An arginine on a β-strand is the landmark of this site, a long, positively charged side chain that can both pair with an acid and offer a surface to pack against. It belongs to the target, a PAS domain-containing protein from Alphaproteobacteria, and the binder is a helical minibinder of 63 residues. Nothing here was measured: all structures and effects on binding are computational predictions.

Target sequence: MTSDDWFEDFGGKLRHPLHLGIYDYWRRRCRDGRIPLRADIDPIAIGAAMLPWIILYDVVWGGDGPRFRFRLVGTGNVARYGRDATGLWFEELYDGVVLDEQIAAYTWVARKALPDYSVRQMPVKDKEFIPYERLLLPFRTEQGTVTTILGLMGFQDVCPAGHEHPFHRPIYRAPRP

Starting binder: MKMTEKEMKEKYPEMTDLLYDALGFPVDPERFRKILKRHFPDQPEEIYEEFVEKYKELLEKRR

Folding the sequences together gives this model.
């Protein structure tokens, strides 16, 4: 499978309208077989519909591997999470098995320099039954190191049409023009 | 006492980068103050105030 085939196949897994949009944004900035630069993150170009559901993560490499910090958490995520995690390290927010799982997932993205998509439960005590779709997109330095991950959290009730879905069905069925 | 954006970038490059990131997100000035203190906890209060005031100024220009 060629690199372009891999990314096309990956994109085919995405369902949430906001994931389709941000993945297209990311793909258009891949050049010469390389993922986008940190500098390619432009909130104005990304736009107001997606930004509330975005998280920027700092990836800080050390001798024992990467550490992850919430650089900026979009306000929609703050409302769903019930706490503003901006500025916190993962170990300050998560513990136990949840911490280990989050570290493993983000480490895979950072080491492989590849996007990741999953359907997950909220990693918050007493909210584990709330599903969301997570897309993680890596960004690099000029030297090729992944130092930023952009996450977009796809919630079923977030719909570009502005109206609630009748049965809380997947929200990627937003109206087409 | 008031720094220009160029002086801020020169003297406080990482804080200024965070300021520019925050301008693109739906972040109000009080949230920006908290974010700034979490990322850079060991600055004099007057430096936080100067960055918050610059943030408010830049937000108004973008609107």
């Amino acid at each position: 499978m060629t690199s372009d085939d891999w990314f096309e196949d990956f994109g085919g897994k995405l369902r949430h309208p906001l994931h389709l949009g941000i993945y297209d944004y990311w793909r258009r900035r891949c050049r010469d077989g390389r993922i986008p630069l940190r500098a390619d993150i432009d909130p104005i170009a990304i736009g107001a519909a997606m930004l509330p559901w975005i998280i920027l993560y700092d990836v800080v490499w050390g001798g024992d591997g990467p550490r992850f910090r919430f650089r900026l958490v979009g306000t929609g995520n703050v409302a769903r999470y019930g706490r503003d995690a901006t500025g916190l390290w993962f170990e300050e927010l998560y513990d136990g098995v949840v911490l280990d799982e989050q570290i493993a997932a983000y480490t895979w993205v950072a080491r492989k320099a590849l996007p990741d998509y999953s359907v997950r439960q909220m990693p918050v005590k007493d909210k584990e039954f709330i599903p969301y779709e997570r897309l993680l997109l890596p960004f690099r330095t000029e030297q090729g190191t992944v130092t930023t991950i952009l996450g977009l959290m796809g919630f079923q009730d977030v719909c570009p049409a502005g109206h609630e879905h009748p049965f809380h069905r997947p929200i990627y069925r937003a109206p087409r023009p | 006492m008031k720094m220009t954006e160029k002086e801020m970038k020169e003297k406080y490059p990482e804080m200024t980068d965070l300021l520019y990131d925050a301008l693109g997100f739906p972040v109000d000035p009080e949230r920006f103050r908290k974010i700034l203190k979490r990322h850079f906890p060991d600055q004099p209060e007057e430096i936080y105030e100067e960055f918050v005031e610059k943030y408010k100024e830049l937000l108004e220009k973008r609107r």

That arginine is target R71. From the binder's second helix, L18 packs against it, D21 forms salt bridges with it and with target R38, and F25 sits in a hydrophobic patch nearby. The third helix lays R31, I35, R38 and H39 along the target's R69–V73 strand and D84–L88 loop, while binder R62 touches target I44. Both chains have an R38, so note which is meant. Mutations are always in the binder, and each trial is compared with the parent sequence, the best design so far.

Trial 1 is I35->Y + R38->K. I35 packs against target L72 and T86, while binder R38 hydrogen-bonds to the backbone of target D84 and T86 and rests on G87 and L88. The variant ranks worse, and its position on the target is uncertain. Tyrosine may be too bulky, or lysine may be a poor substitute for arginine's broad hydrogen-bonding group.

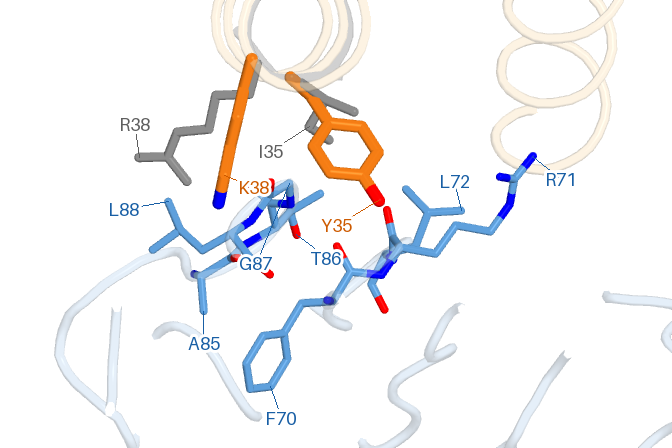
I35->Y + R38->K laid onto the parent's pose near target L72 and T86–L88, with old side chains gray, new ones orange and target residues blue. In every panel, a dashed line is a polar contact in that particular model; the text follows the consensus of the predictions, so the two can differ.

Trial 2 makes R31->K + H39->F. R31 forms a salt bridge with target D84 and hydrogen-bonds to T86 and the V73 backbone. H39 lies against target R69, R71 and G87 and hydrogen-bonds to the R71 backbone. Predicted binding is much weaker, with no reliable pose. Both mutations reduce hydrogen-bonding capacity, and this trial cannot separate their effects.

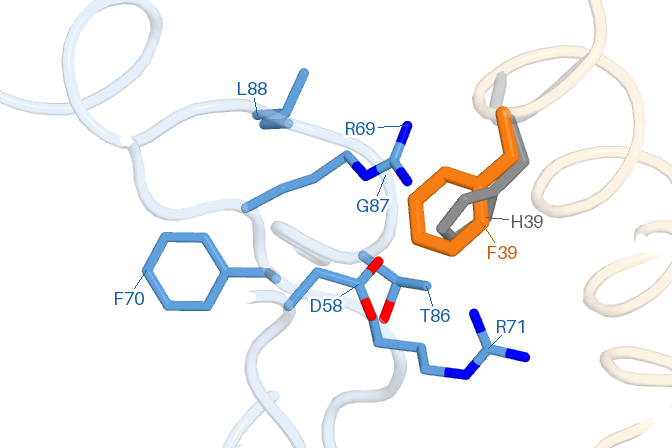
H39->F laid onto the parent's pose, beside target R69, R71 and G87.

Trial 3, I35->F + R38->K, returns to the isoleucine on target L72 and T86 and the arginine along the D84–L88 loop. It ranks far lower and cannot be placed with confidence. It differs from trial 1 only by a hydroxyl, so phenylalanine seems even less suitable than tyrosine beside this partly polar loop, at least with K38.

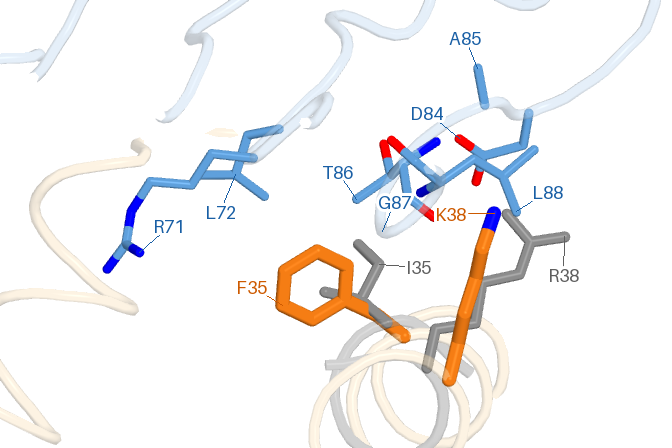
I35->F + R38->K laid onto the parent's pose, near target L72 and D84–L88.

In trial 4, R31->Q + R38->L replaces both binder arginines that hydrogen-bond to target D84 and T86. The design underperforms badly in silico, and no dependable pose emerges. Glutamine cannot form a salt bridge and leucine's side chain cannot hydrogen-bond, so the loop probably loses its polar partners.

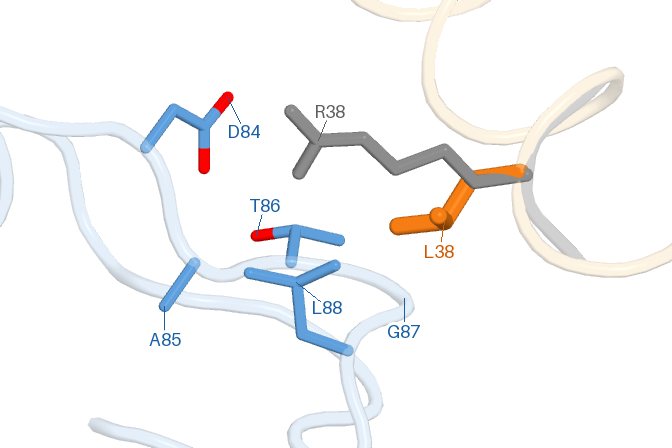
R38->L laid onto the parent's pose, against target D84–L88.

Trial 5 combines F25->L + R38->F. F25 nestles among target P43, L51, I54, L56 and L72, and binder R38 follows the D84–L88 loop. This pair is predicted to weaken binding greatly, leaving the pose unresolved. Leucine may underfill the hydrophobic patch, and phenylalanine offers the loop's backbone no hydrogen bond.

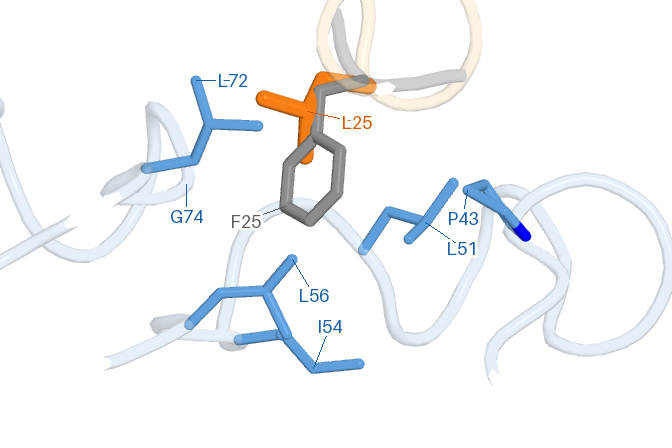
F25->L laid onto the parent's pose, among target P43, L51, I54, L56 and L72.

Trial 6 is P26->T + H39->F. P26, in a binder loop, only grazes target L51, P52 and T75, while H39 has its packing on R69, R71 and G87 and its bond to the R71 backbone. The variant ranks far better and becomes the parent sequence, carrying both mutations forward. T26 makes no lasting target contact, and F39 keeps the packing without the hydrogen bond. In this model, binder L18 also loses target L72, and binder R38 loses L88. A larger, nonpolar ring plausibly suits the long arginine side chains, though replacing proline may also help the loop. Since H39->F appeared in trial 2 as well, R31->K becomes the likelier cause of that setback.

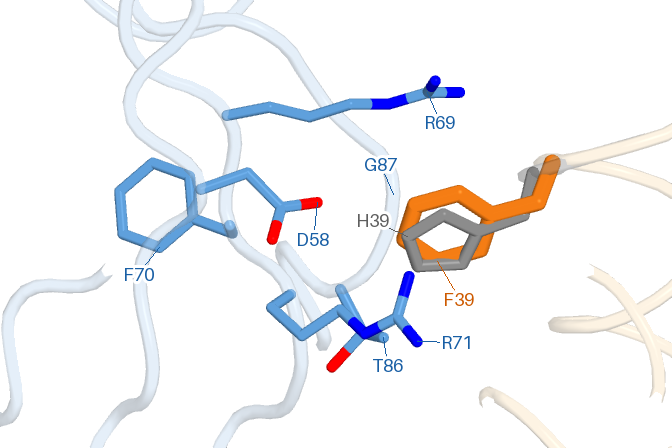
H39->F beside target R69, R71 and G87.

Trial 7 makes M8->L + T26->L, at positions in the first helix and the loop that have no persistent contact with the target. It outperforms the parent sequence in silico, and both mutations are kept. Neither leucine engages the target steadily, so contacts do not explain the gain. An effect on the binder's own fold is possible.

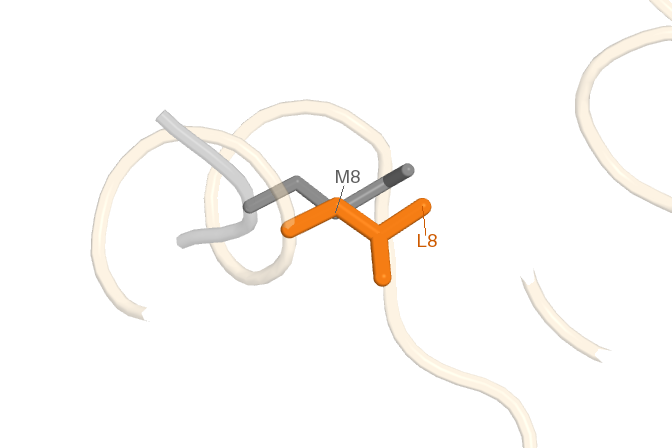
M8->L, with no target residue close enough to be drawn.

Trial 8 tests L18->E + R38->P. In the current parent sequence, L18 packs on target R71, and binder R38 lies on G87 and, once again, L88. The ranking is far worse, and the binder finds no convincing placement. Proline probably disrupts the third helix, which could mask any attraction between the new glutamate and R71.

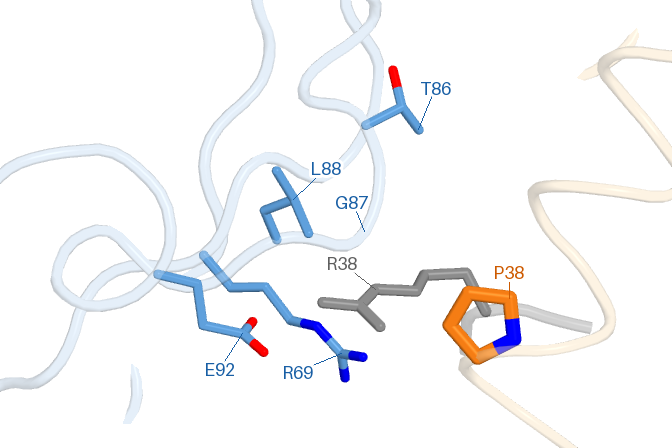
R38->P laid onto the parent's pose, near target T86, G87 and L88.

In trial 9, G24->F + R38->K changes a glycine that just brushes target P43 and L51, along with the arginine on G87 and L88. Predicted binding is weaker. F24 packs against target I41, P43, I46 and L51, but binder F25 loses P43 and L51 and picks up G74, while K38 only skims T86. The new ring seems to take over part of its neighbor's site, so added contact in one place comes with losses in others.

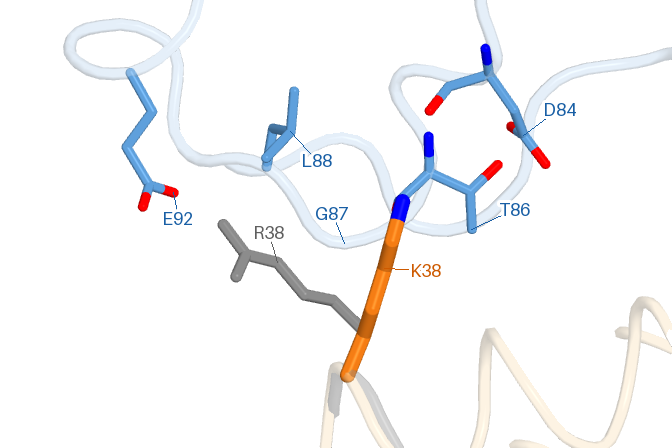
R38->K beside target D84, T86, G87 and L88.

Trial 10 is I35->L + F39->D. I35 now rests on target T86, and F39 covers R69, R71 and G87. The variant ranks far lower, with no trustworthy pose. An acid beside arginines looks attractive on paper, but aspartate is short and probably cannot replace the ring's packing. The altered shape at position 35 may contribute too.

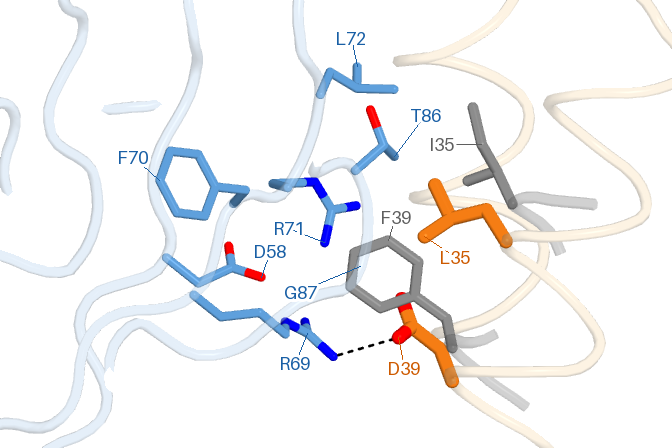
I35->L + F39->D, with target R69, R71, L72, T86 and G87.

Trial 11, D21->E + F39->A, alters the acid that bridges target R38 and R71 and the ring on R69, R71 and G87. It is predicted to weaken binding sharply. E21 keeps the salt bridges, but A39 hardly reaches R69. Binder L18 also loses R71, and F25 gains G74. Removing the ring is the likelier cause, although the longer acid may shift the helix.

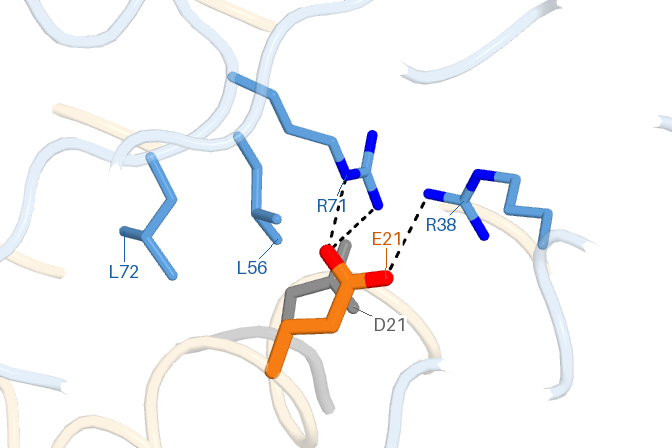
D21->E with target R38, L56, R71 and L72.

Trial 12 pairs F39->V + R62->N, changing the ring against target R69, R71 and G87 and the fourth-helix arginine on I44. This design ranks much worse. V39 makes only glancing contact with R69 and G87, and N62 has no stable partner on the target. Both replacements appear too short to reach the surfaces their predecessors covered.

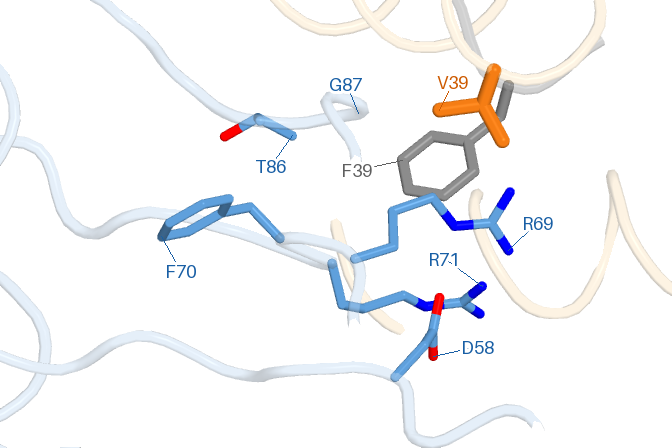
F39->V near target R69, R71 and G87.

Trial 13 makes L18->I + F39->I. Both original residues pack on target R71, and F39 also on R69 and G87. The variant underperforms in silico. I18 still packs on R71, whereas I39 holds only G87. This suggests that hydrophobicity alone is not enough at position 39, where a flat ring can reach across to the arginines.

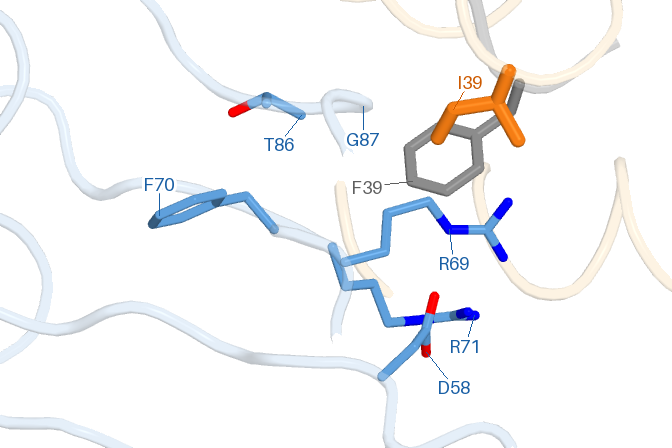
F39->I near target R69, R71 and G87.

In trial 14, D21->P + F39->L replaces the salt-bridge partner of target R38 and R71 and the ring over R69, R71 and G87. Predicted binding is far weaker, and the pose is undetermined. Proline removes the charge and probably distorts the second helix, so little can be concluded about leucine at 39.

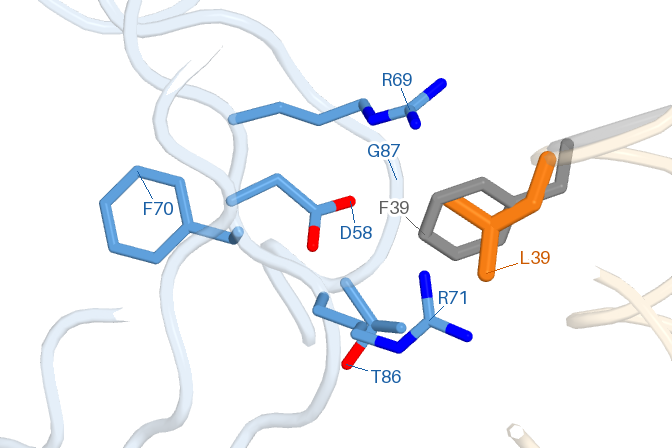
F39->L near target R69, R71 and G87.

Trial 15 is D21->Y + R31->Y. D21 pairs with target R38 and R71, while R31 pairs with D84 and hydrogen-bonds to T86 and the V73 backbone. The design ranks far lower and has no well-defined pose. Neutral tyrosines cannot make those salt bridges, and their bulk may add to the problem.

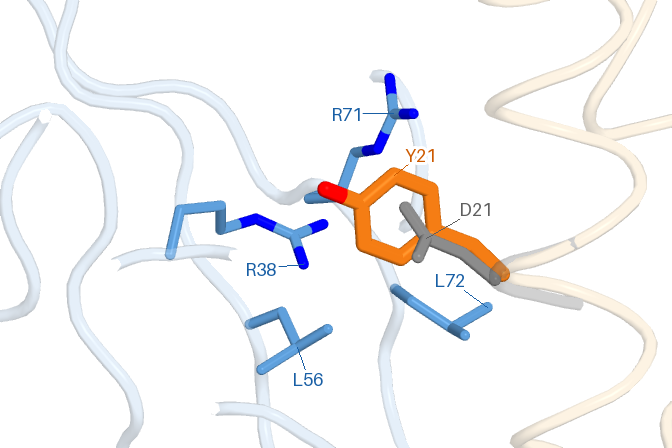
D21->Y laid onto the parent's pose, near target R38 and R71.

Trial 16, D21->N + F39->E, again changes the acid at target R38 and R71 and the ring on R69, R71 and G87. It ranks far worse, without a reliable placement. Asparagine keeps aspartate's shape but loses its charge, and glutamate at 39 apparently does not make up for that and for the missing ring.

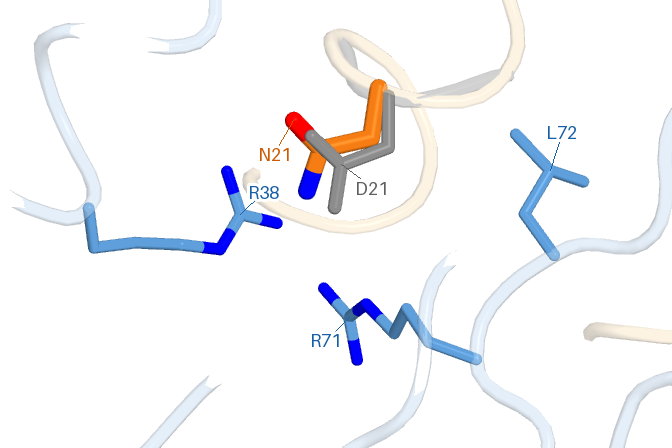
D21->N laid onto the parent's pose, beside target R38, R71 and L72.

The best design overall is the one from trial 7, which differs from the start by M8->L + P26->L + H39->F. It ranks far better than the starting binder, and its interface is predicted with confidence.

Final binder: MKMTEKELKEKYPEMTDLLYDALGFLVDPERFRKILKRFFPDQPEEIYEEFVEKYKELLEKRR

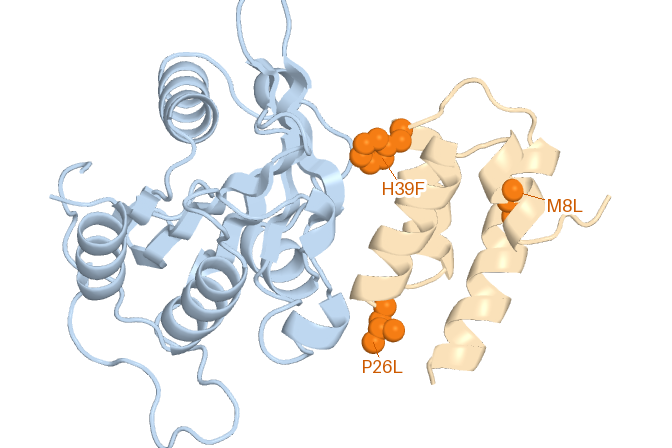
The whole final complex, with the target pale blue, the binder pale orange and the side chains that differ from the start as orange spheres.

Because mutations always came in pairs, preferences at single positions are inferences. The predictions favor two aromatic anchors on the binder: F25 in the hydrophobic patch of target P43, L51, I54, L56 and L72, and F39 across R69, R71 and G87. They also favor complementary charges, with an acid at 21 for target R38 and R71, and arginine at 31 for D84, T86 and the V73 backbone. Binder R38 appears to suit G87 and L88, since every variant that replaces it ranks lower. Aliphatic L18 on target R71, I35 on T86, and the long R62 side chain on I44 complete the interface, while the leucines at 8 and 26 have no steady part in it.

The predictions argue against smaller or acidic residues at 39, losing the charge at 21, and replacing the arginines at 31 and 38, even with lysine. They also disfavor proline in the contacting helices and aromatic bulk at 24 or 35.